Mutating an antibody against CheW

The target is the CheW protein from Bacillota: MSVQLVVFALGTDEYGIDISTINGILRAKKFKIQSLPDTDKSIEGIINLRGQINYIFNLRTKFNLVKKEFLEESKFIMLNVNGSTTGCIVDEVTDIVKLDDQDIQLAPEFINTCSSSYITGIGKLEDRMIIILDPQKIFAKEINLIE

The starting antibody Fv, with each chain numbered sequentially, is: VH: QVQLQQSGPGLVKPSGTLSLTCAVSGASSSGNYTDSWVRQSPGRGLEWIGGISSSGTTNYSPSLKSRVTMSVDQPKNQFSLHLTSVTAADTAVYYCARGNVPIVYWGQGTLVTVSS VL: DIQLTQSPSSLSVSVGDRVTITCRASQAIDDFFAWYQQKPGKAPKLLLYAIDIRQSGVPSRFSGSGSGTDFTLTISSLQPEDFATYYCQHDYELIFFGGGTKVEIK

Here is the predicted structure of the unmutated complex.
């Protein structure tokens, strides 16, 4: 079994999401993110995409990483989670990689017993390690709160 | 190792129905994805026919909408195209695909000829 | 109803040349945009997506740019394997392809 991942950066760490589950990728600088009062702190705000409201999540906040200003190369990765269209802002989309089963080490048991159940495995590509994420699980809790 | 394998007849009579099936292997059948059919007439460009989500929601090209039906068999990881009332103008190479923008995986192509 | 117009429709060029292909949308569009390469007898192959992000295995000589209505694909120094037809694509509820640009050996 093989998968193609969109690889993105948060700081120096790389993460991957199966490209077939992504609705699209947008240059964040082309949008104004409107902040929402009194909402979950992982929600960066909303954008108007094609006349529709889309929530934008901040993965740094979700992963308890140091919050950084948006970069010129920042991107929105747009997803469909349980019928809801959402996006997340990332520091950079670096490339698309193809990984086979032998390139993927399944998530260790201790991760599966932690609150980070959205990590499915670690992809290995030369000297790169890519944390593979399940997009249906990353924002499931937050999507339920909004609805 | 993701592969889209097309099957279906390569010759269809005028006024008949063009029917093709695409089997997806090496990828999960769970989650949200979009599958589509694209065709290319000899010596011409690519034409999107329609798309179907993993949940069965369809969206068809307006020029073909009245003649197109698509379906998904999610347990078998398969999706199908039916195009009715075909004419010589429907002669083309037909591709199944997975993805949207971008379309990431393409089938091998099936030349379908509409001839009496 | 969005139409994508590619220009030129064909090019006759030499190895080493810089190639620029233009895709123009009939109205302003967003970054749900991709470029494909197709060689005779084969299915199209993803080249670039989201305007300027290269697919795995695509050489750095391929680059993309643009916004609004005007988008370009550039091959900085054409190689023998780059002779092919190139298509742009946009998705706005429906998928739209450009008419294609055939790059041929001079």
């Amino acid at each position: 079994m093989s998968v193609q991942l969109v690889v993105f950066a948060l700081g120096t760490d790389e993460y991957g999401i199966d490209i077939s589950t992504i609705n699209g990728i947008l240059r964040a600088k082309k949008f104004k993110i409107q902040s929402l009062p009194d909402t979950d702190k992982s929600i960066e705000g909303i954008i108007n995409l094609r006349g529709q409201i889309n929530y934008i999540f901040n993965l740094r906040t979700k992963f308890n990483l140091v919050k950084k200003e948006f970069l010129e190369e920042s991107k929105f990765i747009m997803l469909n989670v349980n019928g809801s269209t959402t996006g997340c802002i990332v520091d950079e989309v670096t490339d698309i990689v193809k990984l086979d089963d032998q390139d993927i080490q399944l998530a260790p048991e201790f991760i599966n017993t932690c609150s980070s159940s959205y990590i499915t495995g670690i992809g290995k590509l030369e000297d790169r390690m890519i944390i593979i994420l399940d997009p249906q699980k990353i924002f499931a809790k937050e999507i339920n709160l909004i609805e | 190792q993701v592969q889209l394998q097309q099957s279906g007849p390569g010759l269809v009579k005028p006024s008949g129905t063009l029917s093709l099936t695409c089997a997806v292997s090496g990828a999960s059948s769970s989650g949200n994805y979009t599958d589509s059919w694209v065709r290319q007439s000899p010596g011409r460009g690519l034409e999107w026919i329609g798309g179907i989500s993993s949940s069965g929601t369809t969206n068809y090209s307006p020029s073909l909408k009245s003649r197109v039906t698509m379906s998904v068999d999610q347990p078998k990881n398969q999706f199908s195209l039916h195009l009715t009332s075909v004419t010589a103008a429907d002669t083309a190479v037909y591709y199944c695909a997975r993805g949207n923008v971008p379309i990431v995986y393409w089938g091998q192509g099936t030349l379908v000829t509409v001839s009496s | 109803d969005i139409q994508l117009t590619q220009s030129p429709s064909s090019l006759s060029v030499s190895v080493g040349d810089r190639v620029t292909i233009t895709c123009r949308a009939s109205q302003a569009i967003d970054d749900f945009f991709a470029w494909y390469q197709q060689k005779p007898g084969k299915a199209p192959k993803l080249l670039l997506y989201a305007i300027d992000i290269r697919q795995s295995g695509v050489p750095s000589r391929f680059s993309g740019s643009g916004s609004g209505t005007d988008f370009t694909l550039t091959i900085s120094s054409l190689q023998p394997e780059d002779f092919a037809t190139y298509y742009c694509q946009h998705d706005y509820e429906l998928i739209f392809f450009g008419g294609g640009t055939k790059v041929e050996i001079k």

Every structure and outcome here is a computed prediction, and none has been measured experimentally.

We begin with light-chain A50L, where alanine rests against target I25. Should we worry about binding? Yes, it is predicted to worsen greatly. The model cannot place the variant reliably on the target. Leucine probably needs more room than this spot offers, and the start remains our working design.

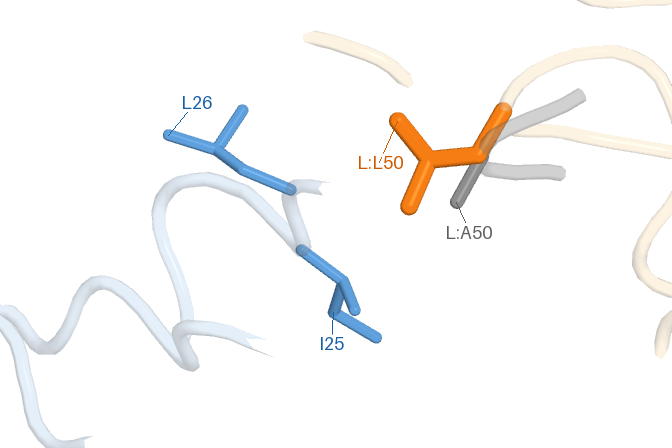
Light-chain A50L near target I25 and L26, with the old side chain gray, the new one orange and target residues blue. In every panel, a dashed line is a polar contact in that particular model; the discussion ignores those that don't recur across predictions.

Now pair heavy-chain V104Y with light-chain F32H. The valine contacts target I19, and the phenylalanine lies against target G24, L26, R50 and M78. Is this variant a poorer binder? Yes, a far poorer one in the prediction, so we drop it. No dependable complex emerges. Tyrosine may crowd its site, or polar histidine may suit a largely hydrophobic patch badly.

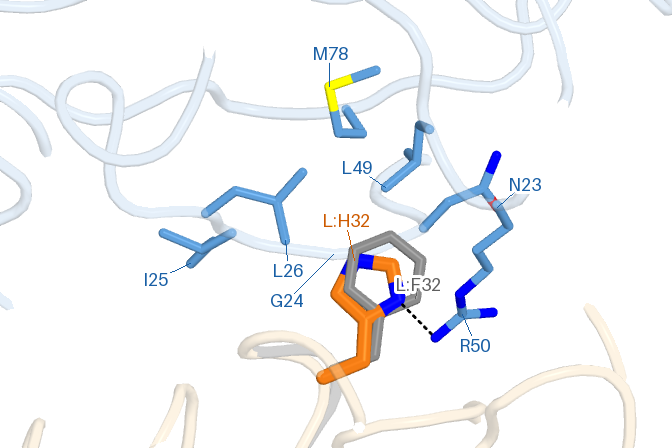
Light-chain F32H among target residues including G24, L26, R50 and M78.

Take the same residues, with the same contacts, and try heavy-chain V104I with light-chain F32Q. Stronger or weaker than the working design? Weaker, the model says, and neither mutation stays. Isoleucine still meets target I19, but glutamine only grazes target N23, G24, L26 and R50. Losing the ring's broad hydrophobic face is the likelier cost.

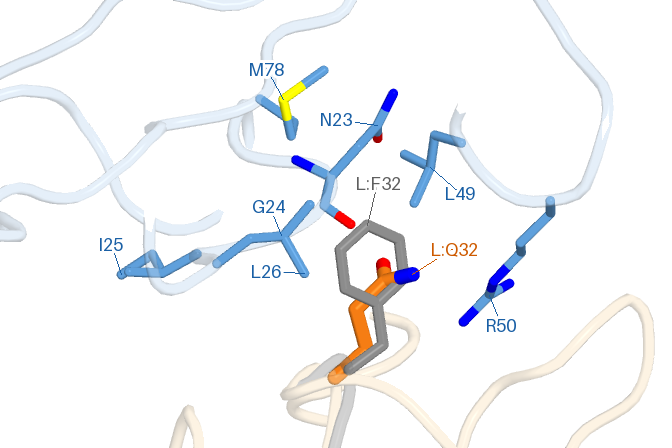
Light-chain F32Q with target N23, G24, L26, R50 and M78.

The next step combines heavy-chain Y105F and light-chain I51R. The tyrosine leans on target Q4 and hydrogen-bonds to its backbone, while the isoleucine brushes target R27. Which way does affinity move? It is predicted to fall steeply, and the pair is rejected. There is no trustworthy structure to inspect, but removing a hydroxyl and placing a positive charge near target R27 could each contribute.

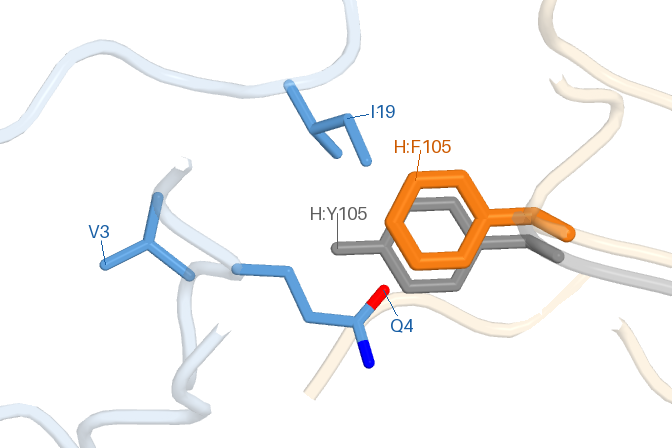
Heavy-chain Y105F near target V3, Q4 and I19.

Consider heavy-chain G26A with light-chain D91Y. The glycine skims target M1 and S2, and the aspartate's backbone hydrogen-bonds to target R50. Might these wreck binding? No, predicted binding is about unchanged, and we keep the working design. Both contacts persist, and heavy-chain Q1 gains a hydrogen bond to target K98. A backbone bond can survive a change of side chain, which probably explains the tolerance at light-chain 91.

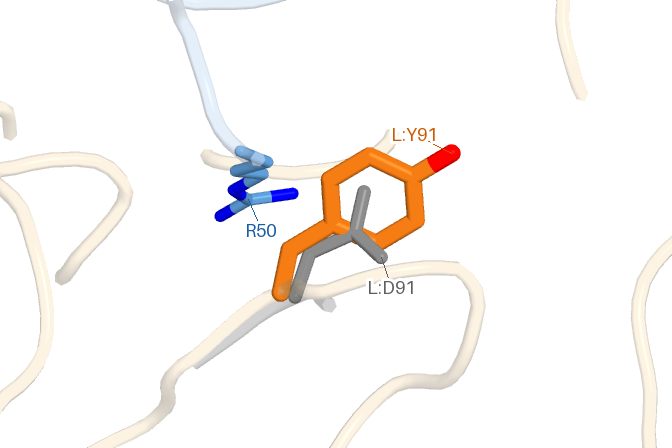
Light-chain D91Y beside target R50.

What about heavy-chain R98P and Y105H, replacing an arginine that rests on target S20 and the tyrosine bonded to target Q4? Do we get a poorer binder? Yes, by prediction, so both are discarded. Histidine still packs and hydrogen-bonds with target Q4, but proline makes no lasting contact. Heavy-chain N100 gains bonds to the target backbone, while heavy-chain V104 leaves target I19 and light-chain Q55 loses its bond to target Q4. Proline may be reshaping the loop, though its effect is not isolated.

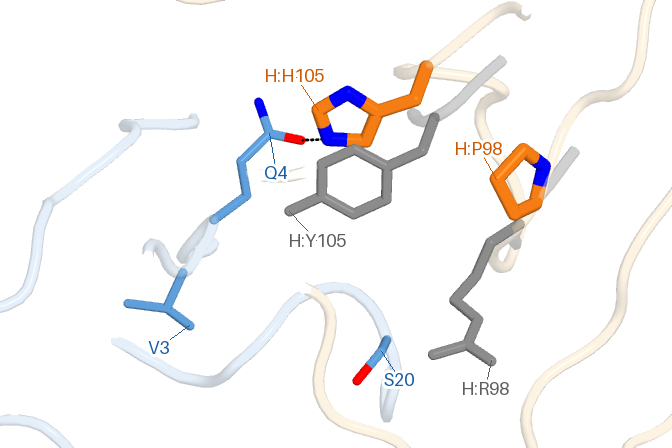
Heavy-chain Y105H and R98P with target V3, Q4 and S20.

Light-chain Y92L replaces a ring lying against target R50. Is the result stronger or weaker? Much weaker, according to the model, and we leave it behind. The variant has no convincing placement. Leucine perhaps makes a poor neighbor for arginine, offering neither an aromatic face nor a polar group.

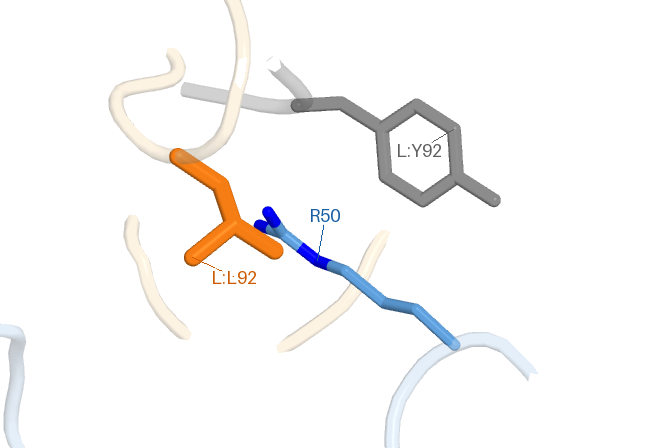
Light-chain Y92L by target R50, overlaid on the earlier design's pose.

Turn to light-chain I53L and Q55N. The isoleucine sits against target V93, and the glutamine hydrogen-bonds to target Q4 and contacts target I96. Where does affinity go? Upward in the prediction, and both mutations enter the working design. Leucine keeps target V93, while the shorter asparagine only brushes target Q4 and I96. The contacts do not explain the gain, though they suggest that glutamine's bond is dispensable.

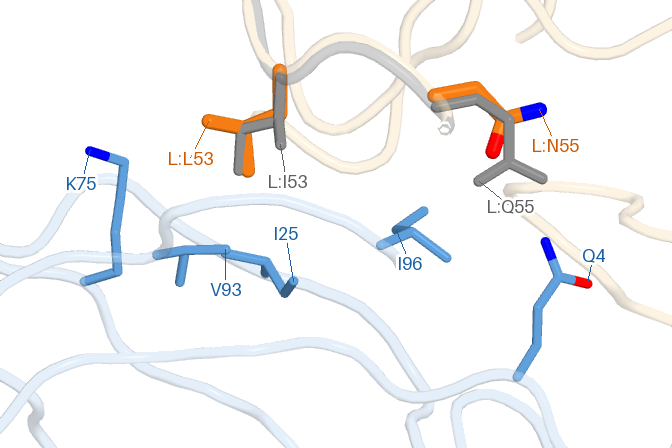
Light-chain I53L and Q55N with target Q4, I25, K75, V93 and I96.

Now we try heavy-chain Y105F with light-chain D31N. The tyrosine hydrogen-bonds to target Q4. The aspartate packs against target L26 and R27, bonds to the latter's backbone, and forms salt bridges with target R27 and K30. Is there cause for concern? Yes, binding is expected to weaken, so we keep neither. Phenylalanine still touches target Q4 without the bond, and asparagine retains only packing on target R27. Packing also shifts nearby. Neutralizing an acid that faces basic residues is a plausible cost, but the missing hydroxyl may matter too.

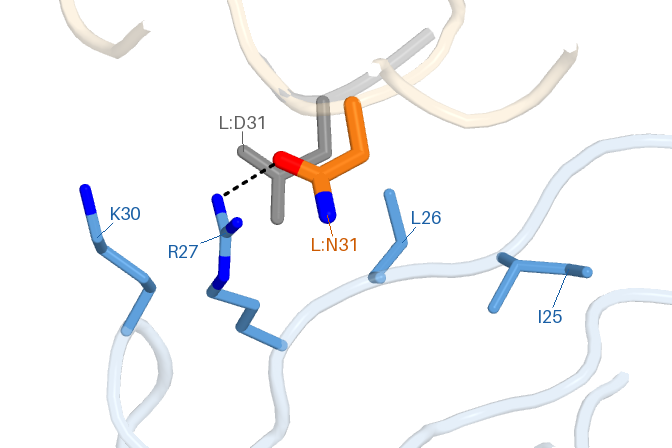
Light-chain D31N with target I25, L26, R27 and K30.

Suppose we combine heavy-chain Y105D, at the tyrosine on target Q4, with light-chain A50L, at the alanine on target I25. Is this a poorer binder? Yes, it is predicted to be far poorer, and it is set aside. The model finds no reliable arrangement. Since A50L alone was already very damaging, we learn little about the aspartate.

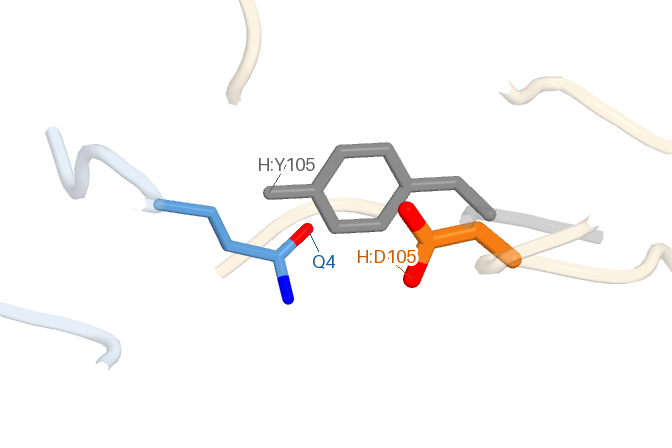
Heavy-chain Y105D beside target Q4.

This step makes light-chain Y92D and E93G, where the tyrosine lies against target R50 and the glutamate just reaches it. Stronger or weaker? Stronger, as modelled, and both mutations are carried forward. Each new residue touches target R50 only lightly. Elsewhere, light-chain Y49 gains packing with target I19 and light-chain L53 with target D95 and I96, while light-chain S56 loses a bond to the target backbone. Aspartate may complement the arginine as leucine could not, or glycine may let the loop settle; we cannot separate them.

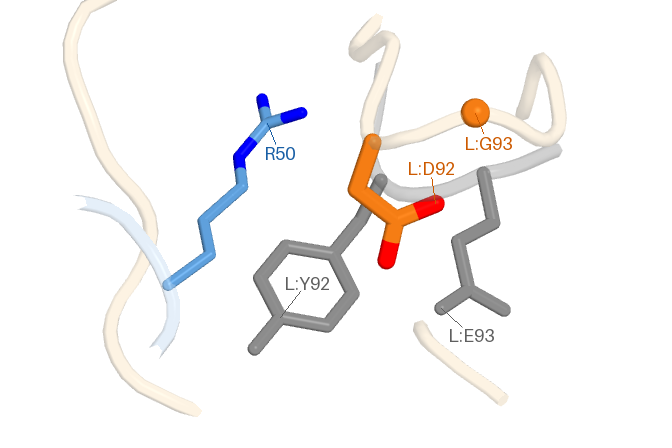
Light-chain Y92D and E93G beside target R50.

Next come light-chain D31E and L53F. The aspartate grips target L26, R27 and K30, and the leucine covers target V93, D95 and I96. In which direction does affinity shift? Downward, the model predicts, so the working design stands. Glutamate keeps the salt bridges but loses the packing and the bond to the target backbone. Phenylalanine meets target K75 and V93, giving up target D95 and I96, and light-chain G66 loses its bond to target R27. Despite new heavy-chain contacts, the larger side chains seem to spoil a close fit.

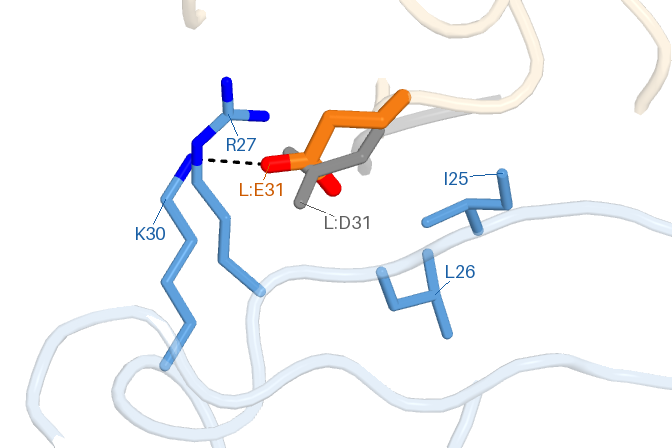
Light-chain D31E with target I25, L26, R27 and K30.

Heavy-chain V101G removes a side chain that rests on target N23. Should that worry us? No, predicted binding improves, and glycine joins the working design. It makes little contact with target N23 itself, but heavy-chain N100 now packs against target T21 and bonds to its backbone, and light-chain Y49 bonds to the backbone of target I22. Less bulk or more flexibility probably lets these neighbors approach.

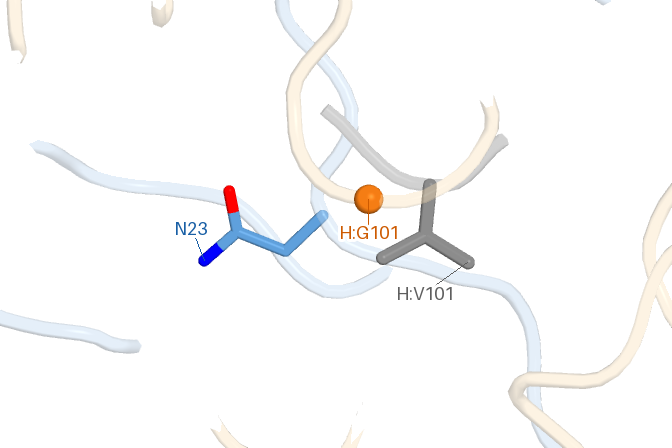
Heavy-chain V101G beside target N23.

Light-chain L53K changes the leucine spanning target V93, D95 and I96. Does it make a poorer binder? Yes, a much poorer one by prediction, so leucine stays. No credible complex is found. Although target D95 might seem to invite a lysine, the hydrophobic residues around it probably disfavor a charge.

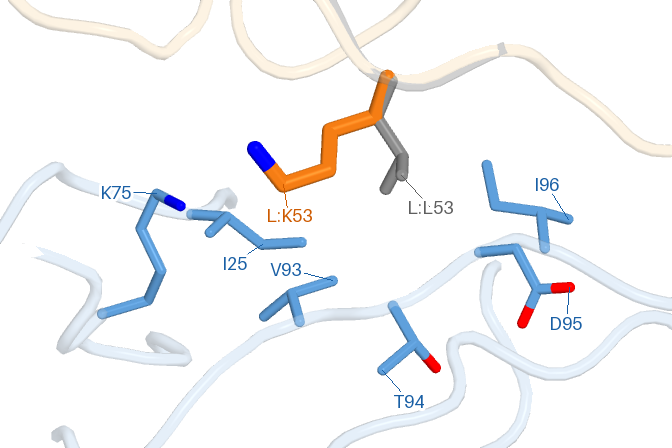
Light-chain L53K near target V93, D95 and I96, overlaid on the earlier design's pose.

Now take heavy-chain N100Q with light-chain D91L. The asparagine packs and hydrogen-bonds with target T21 and N23, and the aspartate's backbone bonds to target R50. Is the variant stronger or weaker? Neither; it is modelled as about on par and is not adopted. Glutamine keeps the bond to target N23 and trades the one to target T21 for a backbone bond with target S20. Leucine preserves the bond to target R50, again suggesting that its backbone is what counts. Added contacts, including a salt bridge from light-chain D92 to target R50, bring no net gain.

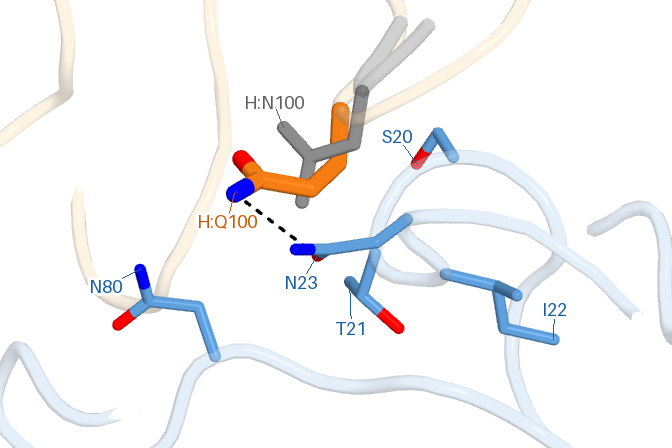
Heavy-chain N100Q with target S20, T21, I22, N23 and N80.

Consider heavy-chain S29V and Y33L. The serine grazes target D18 and T21, and the tyrosine grazes target S20. What happens to affinity? It is expected to drop, and we decline both. Valine makes no persistent contact, while leucine packs against target S20. Heavy-chain N32 loses its bond to the backbone of target N80, and heavy-chain N100 its hold on target T21. Replacement bonds appear, but seemingly do not compensate.

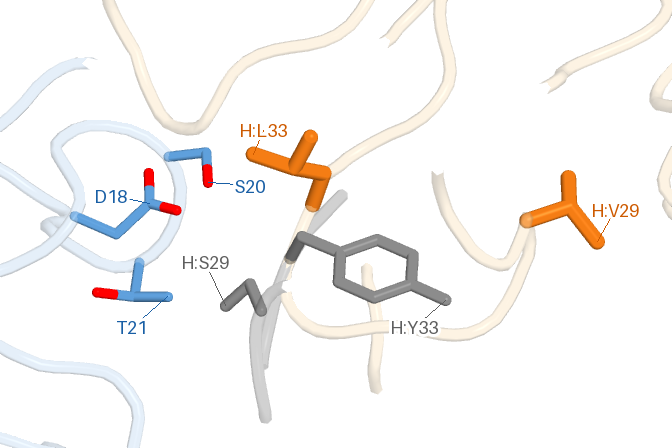
Heavy-chain Y33L and S29V with target D18, S20 and T21.

The best design overall carries heavy-chain V101G and light-chain I53L, Q55N, Y92D and E93G. It is predicted to bind far better than the start, with a confidently modelled interface.

Its sequence is: VH: QVQLQQSGPGLVKPSGTLSLTCAVSGASSSGNYTDSWVRQSPGRGLEWIGGISSSGTTNYSPSLKSRVTMSVDQPKNQFSLHLTSVTAADTAVYYCARGNGPIVYWGQGTLVTVSS VL: DIQLTQSPSSLSVSVGDRVTITCRASQAIDDFFAWYQQKPGKAPKLLLYAIDLRNSGVPSRFSGSGSGTDFTLTISSLQPEDFATYYCQHDDGLIFFGGGTKVEIK

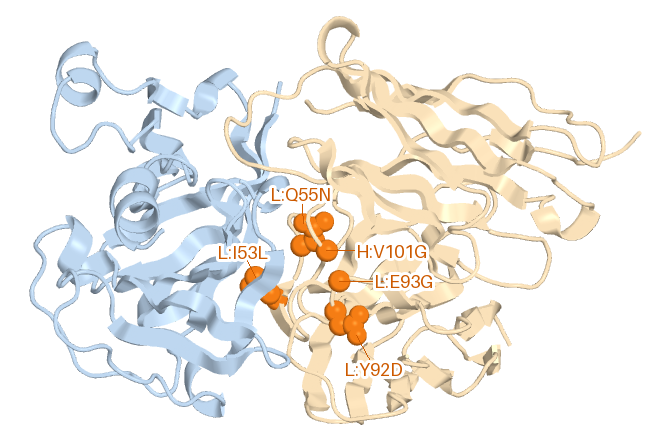
The whole final complex, with the target pale blue, the binder pale orange and side chains that differ from the start as orange spheres.

So what does CheW want? The predictions favor closely fitted hydrophobic side chains along its strands: light-chain F32 over target G24, L26 and M78, a small light-chain A50 against target I25, and light-chain L53 across target V93, D95 and I96. Light-chain Y49 and heavy-chain V104 add packing against target I19.

They also favor acids facing the target's basic residues, with light-chain D31 at target R27 and light-chain D30 and D92 near target R50. Light-chain 91 works through its backbone and tolerates varied side chains. On the heavy chain, the model favors glycine at 101, an amide at 100 for target T21 and N23, and N32 bonding to target N80. Heavy-chain Y105 is worth retaining, although it was never changed alone.

The clearest things to avoid are leucine at light-chain 50 or 92 and lysine at light-chain 53. Evidence from paired mutations also argues against polar replacements for light-chain F32, neutralizing or lengthening light-chain D31, and proline at heavy-chain 98.